Nanobody substitutions against YtxJ

The target is the bacillithiol system redox-active protein YtxJ from an Acidobacteriota bacterium.

Target sequence: MSILTPLADVTDLDAAIAESRERPVLLFKHSRYCGVSCEALDELHAHIDAAGGNTAYKIITVQTHRPVSDAAAQRLGVRHETPQALLLRHGKVIWNASHFRITVTELNRATDGN

Starting nanobody, numbered sequentially along the chain: QVQLVESGGGLVQPGGSLRLSCVASGFEDDDFDINPMGWFRQAPGKEREGLSRILSSYRPRTSYSDSVKGRFTISRDNAKNTVYLQMNSLKPEDTAVYYCARALYFRGKYWEADYWGQGTQVTVSS

Folding the sequences together gives this model.
């Protein structure tokens, strides 16, 4: 059973990146005042409910945790977007989606390795 | 420290309605808004039952157990850190202590939850 864990600071982010050496880690960047981001977050929750795999799920809310969001873009070498989902393995982004592409179908495909 | 406080319980006749509220405190600036929330109940001598869960968006998805679907409605107001349960067409079988909690998992009769509130008593009796 999986849950969505907030990253409170850069130390938590670095731990999540390190965890990707052991299992896939999905990092979700959330904008709390954006309807697209709120809908993507609900897609993510629905995906997690049905997920049977070993993926760990993390969330960064940009409005309240901007240093964590900035560090994620810098450390992972990806352009910042919100909403944005980044799937990590071994410290690298192996799949990403932004905006309306963050759906249960795409999340299932990405975490199943399809 | 996260605290959830339920209110709105009481005595009601069969067929009546009640609206429960659950006010959250102690979540940091973003934690309530992103957390799925749920309503649960426990009648004397019975196991705790999951009733409903609401996800976090402004048009959130909701789930209901078969025992309450069509009669109960879950909603939330993120600006007020509050979750509601509107209970209609109440039956004596609905008599229980009602709890809100963060509902980490909710699928069919299986659920996982934490940050339990203290509960509010609902009694449906003539």
């Amino acid at each position: 059973m999986s849950i969505l864990t907030p990253l409170a600071d850069v130390t938590d982010l670095d731990a999540a990146i390190a965890e990707s050496r052991e299992r896939p880690v999905l990092l979700f960047k959330h904008s709390r005042y954006c309807g697209v981001s709120c809908e993507a977050l609900d897609e993510l929750h629905a995906h997690i409910d049905a997920a049977g795999g070993n993926t760990a799920y993390k969330i960064i809310t940009v409005q309240t945790h901007r240093p964590v969001s900035d560090a994620a873009a810098q450390r992972l070498g990806v352009r910042h977007e919100t909403p944005q989902a980044l799937l990590l393995r071994h410290g690298k982004v192996i799949w990403n989606a932004s905006h309306f592409r963050i759906t249960v179908t795409e999340l299932n495909r990405a975490t199943d390795g399809n | 420290q996260v605290q959830l406080v339920e209110s709105g319980g009481g005595l009601v006749q069969p067929g009546g309605s009640l609206r429960l509220s659950c006010v959250a405190s102690g979540f940091e600036d973003d934690d309530f808004d992103i957390n799925p929330m749920g309503w649960f109940r426990q009648a004397p001598g019975k196991e705790r039952e999951g009733l409903s869960r609401i996800l976090s968006s402004y048009r959130p998805r909701t789930s209901y157990s078969d025992s309450v679907k069509g009669r109960f409605t879950i909603s939330r107001d993120n600006a007020k850190n509050t979750v509601y349960l509107q209970m209609n067409s109440l039956k004596p079988e609905d008599t229980a202590v009602y709890y809100c909690a963060r509902a980490l998992y909710f699928r069919g009769k299986y659920w996982e939850a934490d940050y339990w509130g203290q509960g509010t008593q609902v009694t449906v009796s003539s």

All structures and binding outcomes here were computed, not measured.

1. Asp30Lys/Arg61Tyr ranked worse than the starting design, which remained the incumbent. In CDR1, binder Asp30 had rested against target Arg32 and Thr61, while Arg61 in CDR2 had touched target Asp42 and formed a salt bridge with Glu43. The variant could not be placed reliably, and either substitution may have spoiled a charge match.

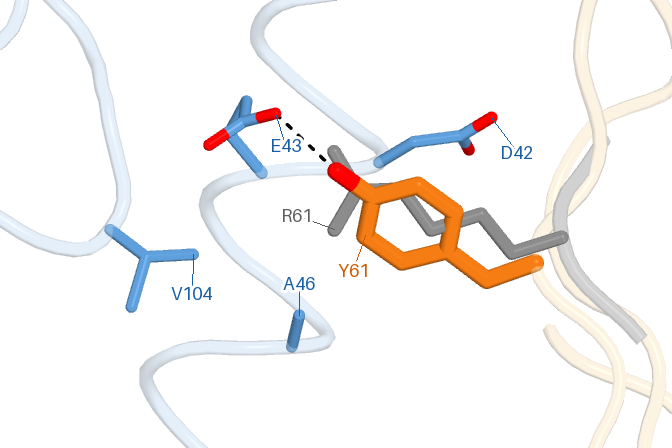
Arg61Tyr, with the old side chain gray, the new one orange, and target Asp42, Glu43, Ala46 and Val104 blue. Here and below, any dashes link polar atoms that lie close in one sampled model; the description keeps to bonds found in a majority of the models.

2. Tyr58Arg/Arg61Tyr scored below the incumbent. Binder Tyr58 had lain against target Gly35 and Cys38, and the new pose was uncertain. Adding an arginine elsewhere in CDR2 apparently did not make up for losing that ring and the Arg61 salt bridge.

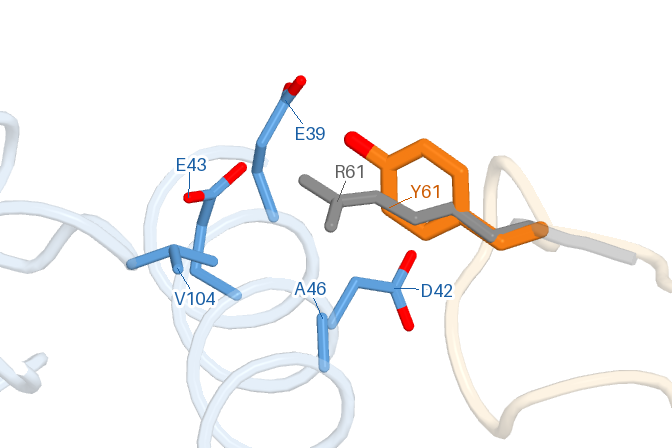
Arg61Tyr beside target Glu39, Asp42 and Glu43.

3. Asp30Lys/Ser56Tyr/Ser57Arg/Glu112Leu was predicted to diminish binding sharply. Binder Ser56 had hydrogen-bonded to target Asp42 through both backbone and side chain, Ser57 had no consistent partner, and Glu112 had touched target Met1. No dependable pose emerged. Crowding in CDR2 is plausible, but the four effects cannot be separated.

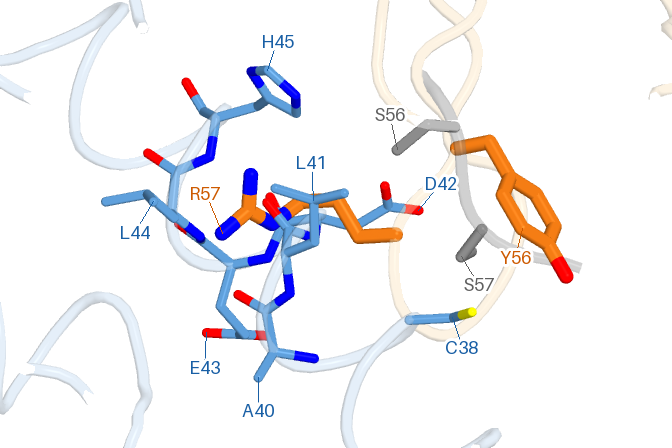
Ser56Tyr/Ser57Arg overlaid on the earlier pose, near target Cys38, Leu41, Asp42 and His45.

4. Asp30Arg ranked about level with the incumbent and was not kept. The contacts with target Arg32 and Thr61 disappeared, and the arginine found no lasting replacement. The nanobody also docked differently, so the tie says little about whether the original site tolerates a positive charge.

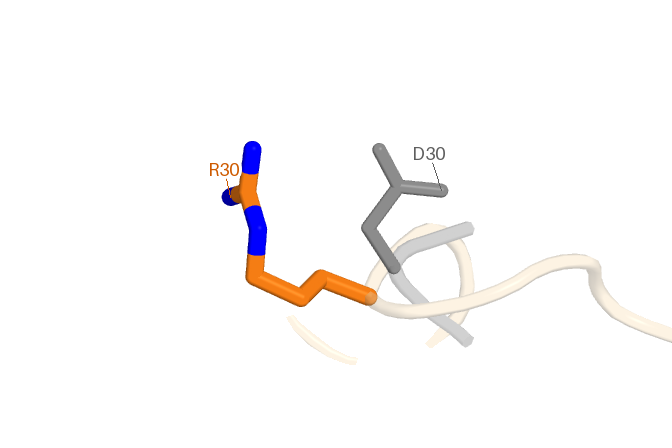
Asp30Arg, with the old binder overlaid on the new pose.

5. Arg53Ala was expected to hurt binding. This CDR2 arginine had formed a salt bridge with Asp49 on the target helix. Alanine has neither the reach nor the charge for that, which may explain the decline, although its own pose was unresolved.

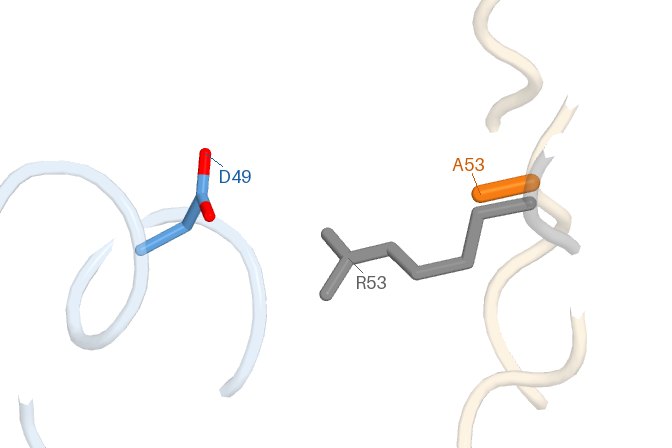
Arg53Ala beside target Asp49.

6. Arg61Asn ranked worse. Short, neutral asparagine cannot reproduce the salt bridge to target Glu43, and the complex was modelled without confidence. This round isolated position 61, suggesting that a long, positive side chain suits this acidic stretch of helix.

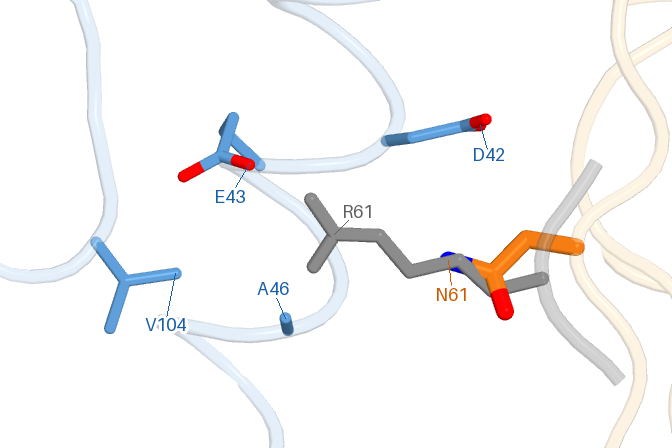
Arg61Asn near target Asp42, Glu43 and Ala46.

7. Asp31Glu/Leu55Tyr/Arg59Ser/Pro60Gly was predicted to bind more weakly. Binder Leu55 had sat against target Asp42 and His45, and Arg59 had paired with target Glu39, while Asp31 and Pro60 only grazed the target. Losing the charge pair could have mattered, but there was no trustworthy new pose to check.

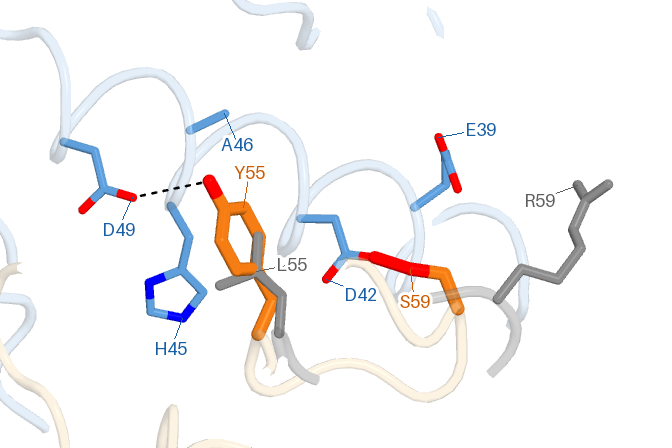
Leu55Tyr/Arg59Ser with target Glu39, Asp42, His45 and Asp49.

8. Asp33Tyr/Ser57Ile/Phe106Ser/Arg107His scored below the incumbent. Binder Asp33 had formed a salt bridge with target Arg32, whereas Phe106 and Arg107 in CDR3 had merely brushed the region around target Asp49. Removing the acid is one possible cause, though the placement was uncertain and no substitution was isolated.

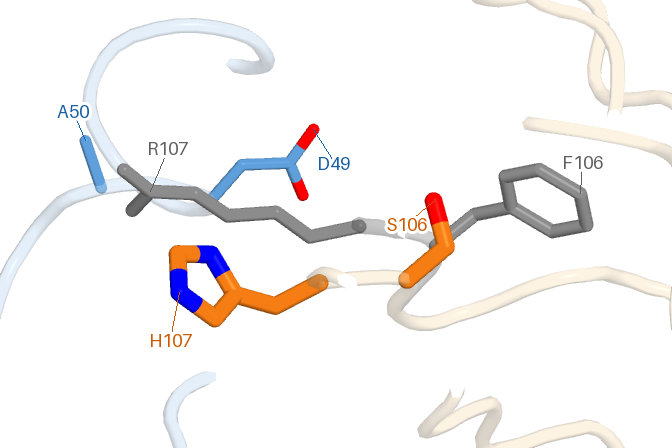
Phe106Ser/Arg107His overlaid on the earlier pose, near target Asp49 and Ala50.

9. Arg53Tyr ranked worse. Like alanine, tyrosine gave up the charge facing target Asp49 and left the docking unclear. With both a small and a bulky neutral residue falling short, charge seemed to matter here in the starting design.

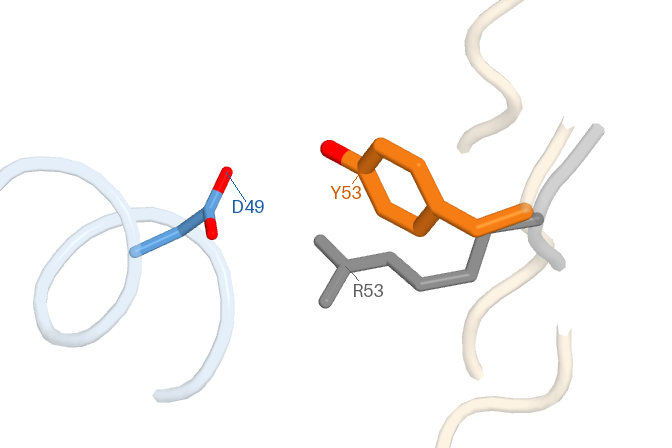
Arg53Tyr beside target Asp49.

10. Phe106Trp was predicted to boost binding greatly and became the incumbent. Phenylalanine had only skimmed target Asp49, whereas tryptophan made a backbone hydrogen bond to it. Binder Tyr105 gained a hydrogen bond to the same residue's backbone, and the Asp30 backbone gained one to target Arg32, while Glu112 left target Met1. The larger ring may have acted indirectly, by settling CDR3 against the end of the helix.

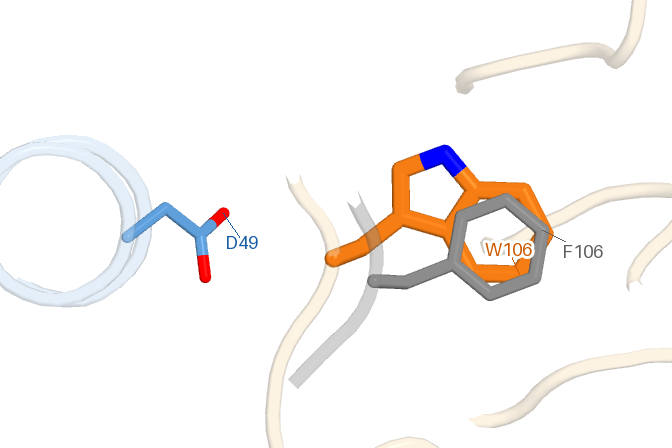
Phe106Trp beside target Asp49.

11. Asp31Glu/Asp33Glu/Leu55Tyr/Pro60Gly scored above the incumbent and was carried forward. Tyr55 kept leucine's contacts with target Asp42 and His45, reached Ala46 and hydrogen-bonded to Asp49, as suits a ring tipped with a hydroxyl. Glu33 preserved the salt bridge to target Arg32, Glu31 lost the one Asp31 had made in the incumbent, and Gly60 stayed peripheral. Binder Asp30 traded its hydrogen bond to target Arg32 for one to Thr61, and Arg107 bonded to the backbone of target Ala50. Three of these substitutions had appeared in round 7, so the accompanying changes evidently mattered.

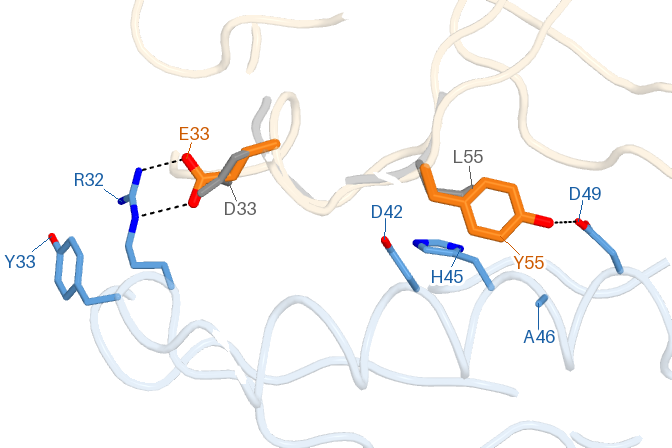
Asp33Glu/Leu55Tyr with target Arg32, Asp42, His45, Ala46 and Asp49.

12. Asp30Tyr was predicted to diminish binding. The aspartate's hydrogen bond to target Thr61 gave way to ring contact with Thr64, and binder Asp29 lost its hold on target Thr64 and His65. The tyrosine seems to have gained a contact at its neighbor's expense.

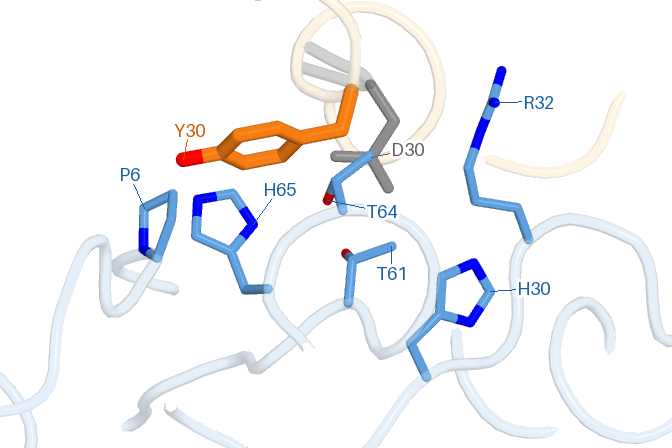
Asp30Tyr among target Arg32, Thr61, Thr64 and His65.

13. Glu33Asp/Trp106Phe ranked far worse. Asp33 still paired with target Arg32, but Phe106 lost the backbone hydrogen bond to target Asp49, and binder Arg107 lost its bond to target Ala50. Taken with round 10, this points to removal of the tryptophan as the likelier cause.

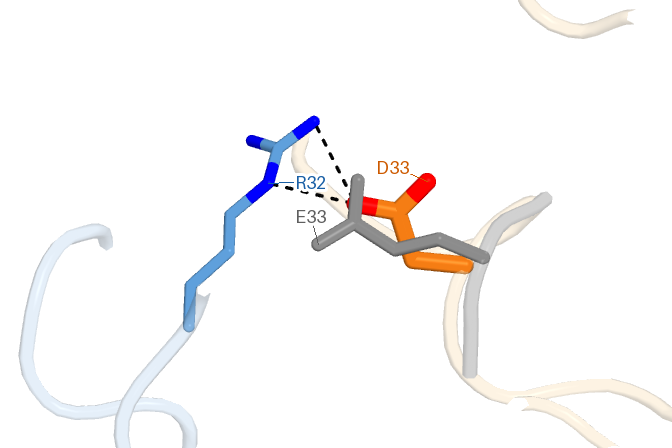
Glu33Asp beside target Arg32.

14. Asp29Phe/Glu33Asp/Arg59Gly/Ala103Val scored far below the incumbent. Asp29 had lain against target Thr64 and His65, whereas phenylalanine only grazed Arg32, and binder Asp30 came away from target Thr61. The salt bridge at position 33 survived, and positions 59 and 103 had no stable contact before or after. The visible damage was thus in CDR1, though no single substitution can be blamed.

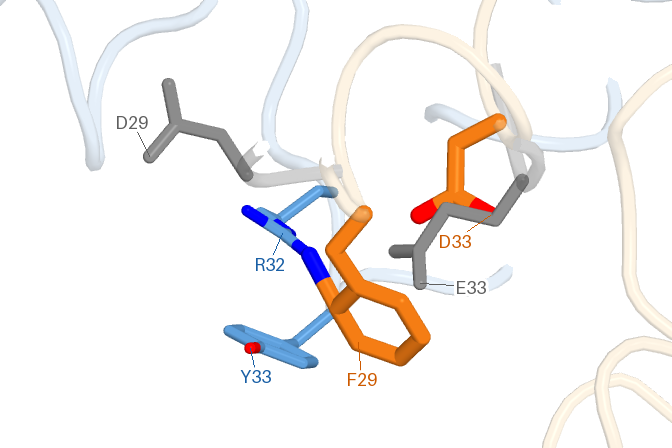
Asp29Phe/Glu33Asp near target Arg32 and Tyr33, with the old binder overlaid on the new pose.

15. Asn35Arg/Ser57Arg was expected to hurt binding badly. Binder Asn35 had lightly touched target His45, while Ser57 now contacted target Cys38 and made a backbone hydrogen bond to Asp42. The variant had no convincing pose. Two long side chains may not have fitted, however acidic the nearby helix.

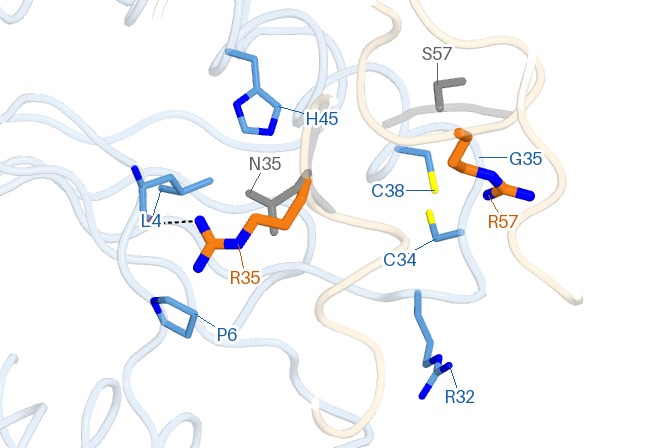
Asn35Arg/Ser57Arg with target Arg32, Cys38 and His45.

16. Glu33Arg/Ile34Asn/Tyr55Val/Arg107Ile was predicted to bind much more weakly. It reversed the charge facing target Arg32 and put a polar residue where Ile34 had met hydrophobic target Leu41 and Ile59. It also removed the side chains bonding to target Asp49 and Ala50. Any of these could have contributed, and the new arrangement was uncertain.

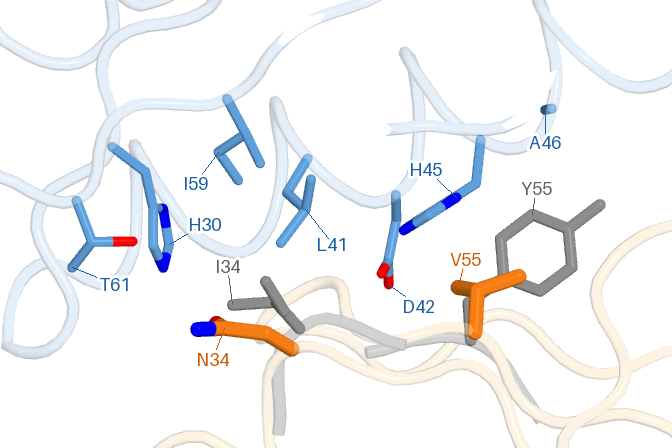
Ile34Asn/Tyr55Val overlaid on the earlier pose, near target Leu41, Asp42, His45 and Ile59.

17. Glu28Thr/Ala103Val ranked better and became the incumbent. Neither position, in CDR1 and CDR3 respectively, consistently touched the target before or after, and binder Arg53 actually lost its salt bridge to target Asp49. The contacts do not explain this gain.

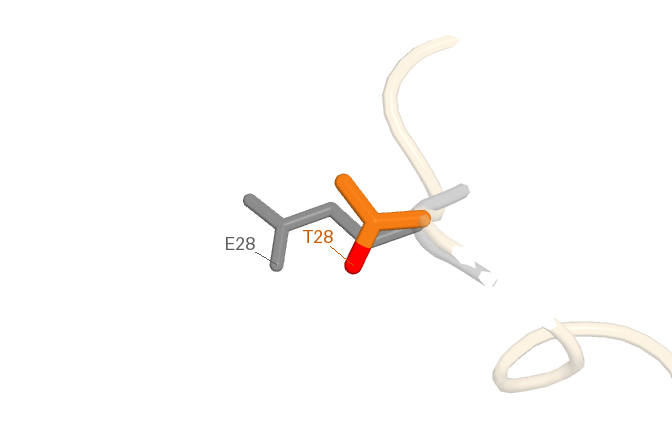
Glu28Thr, with no target residue close enough to draw.

18. Ser56Trp scored below the incumbent. Tryptophan kept the backbone hydrogen bond to target Asp42 and reached Cys38, but gave up serine's side-chain bond to Asp42 and its contact with Leu41. Binder Ser57 also lost a hydrogen bond to target Asp42, suggesting that small hydroxyls serve this carboxylate better than bulk does.

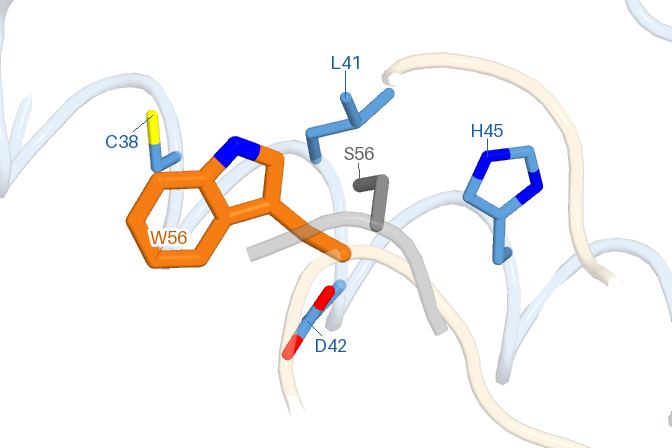
Ser56Trp among target Cys38, Leu41, Asp42 and His45.

The best design came from round 17 and ranked far better than the start, with a confidently predicted interface. It carried Glu28Thr/Asp31Glu/Asp33Glu/Leu55Tyr/Pro60Gly/Ala103Val/Phe106Trp.

Final sequence: QVQLVESGGGLVQPGGSLRLSCVASGFTDDEFEINPMGWFRQAPGKEREGLSRIYSSYRGRTSYSDSVKGRFTISRDNAKNTVYLQMNSLKPEDTAVYYCARVLYWRGKYWEADYWGQGTQVTVSS

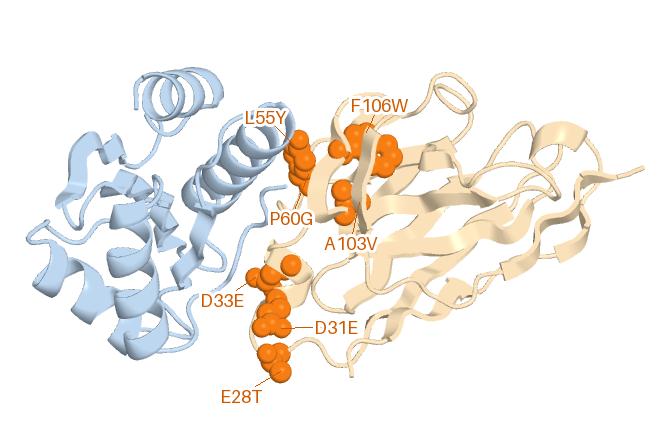
The final complex, with the target pale blue, the binder pale orange and side chains that differ from the start as orange spheres.

The predictions favor a binder that follows the target's acidic helix with CDR2: serines at 56 and 57 for target Asp42, arginine at 61 for target Glu43, and tyrosine at 55 reaching target Asp49, although that tyrosine was never tested alone. In CDR3, tryptophan at 106 gave the clearest single gain, and neighboring Arg107 ended up bonding to the backbone of target Asp49 and Ala51. In CDR1, the favored pattern is an acid at 33 for target Arg32, hydrophobic Ile34 against target Leu41 and Ile59, and aspartates at 29 and 30 beside target Thr61, Thr64 and His65.

They disfavor bulky aromatics at binder positions 30 and 56, neutral replacements for Arg61, and a return to phenylalanine at 106. Arg53 also looks worth keeping, even though its salt bridge did not persist. Extra positive charge is no shortcut on this acidic surface, since no variant that introduced a lysine or arginine ranked better.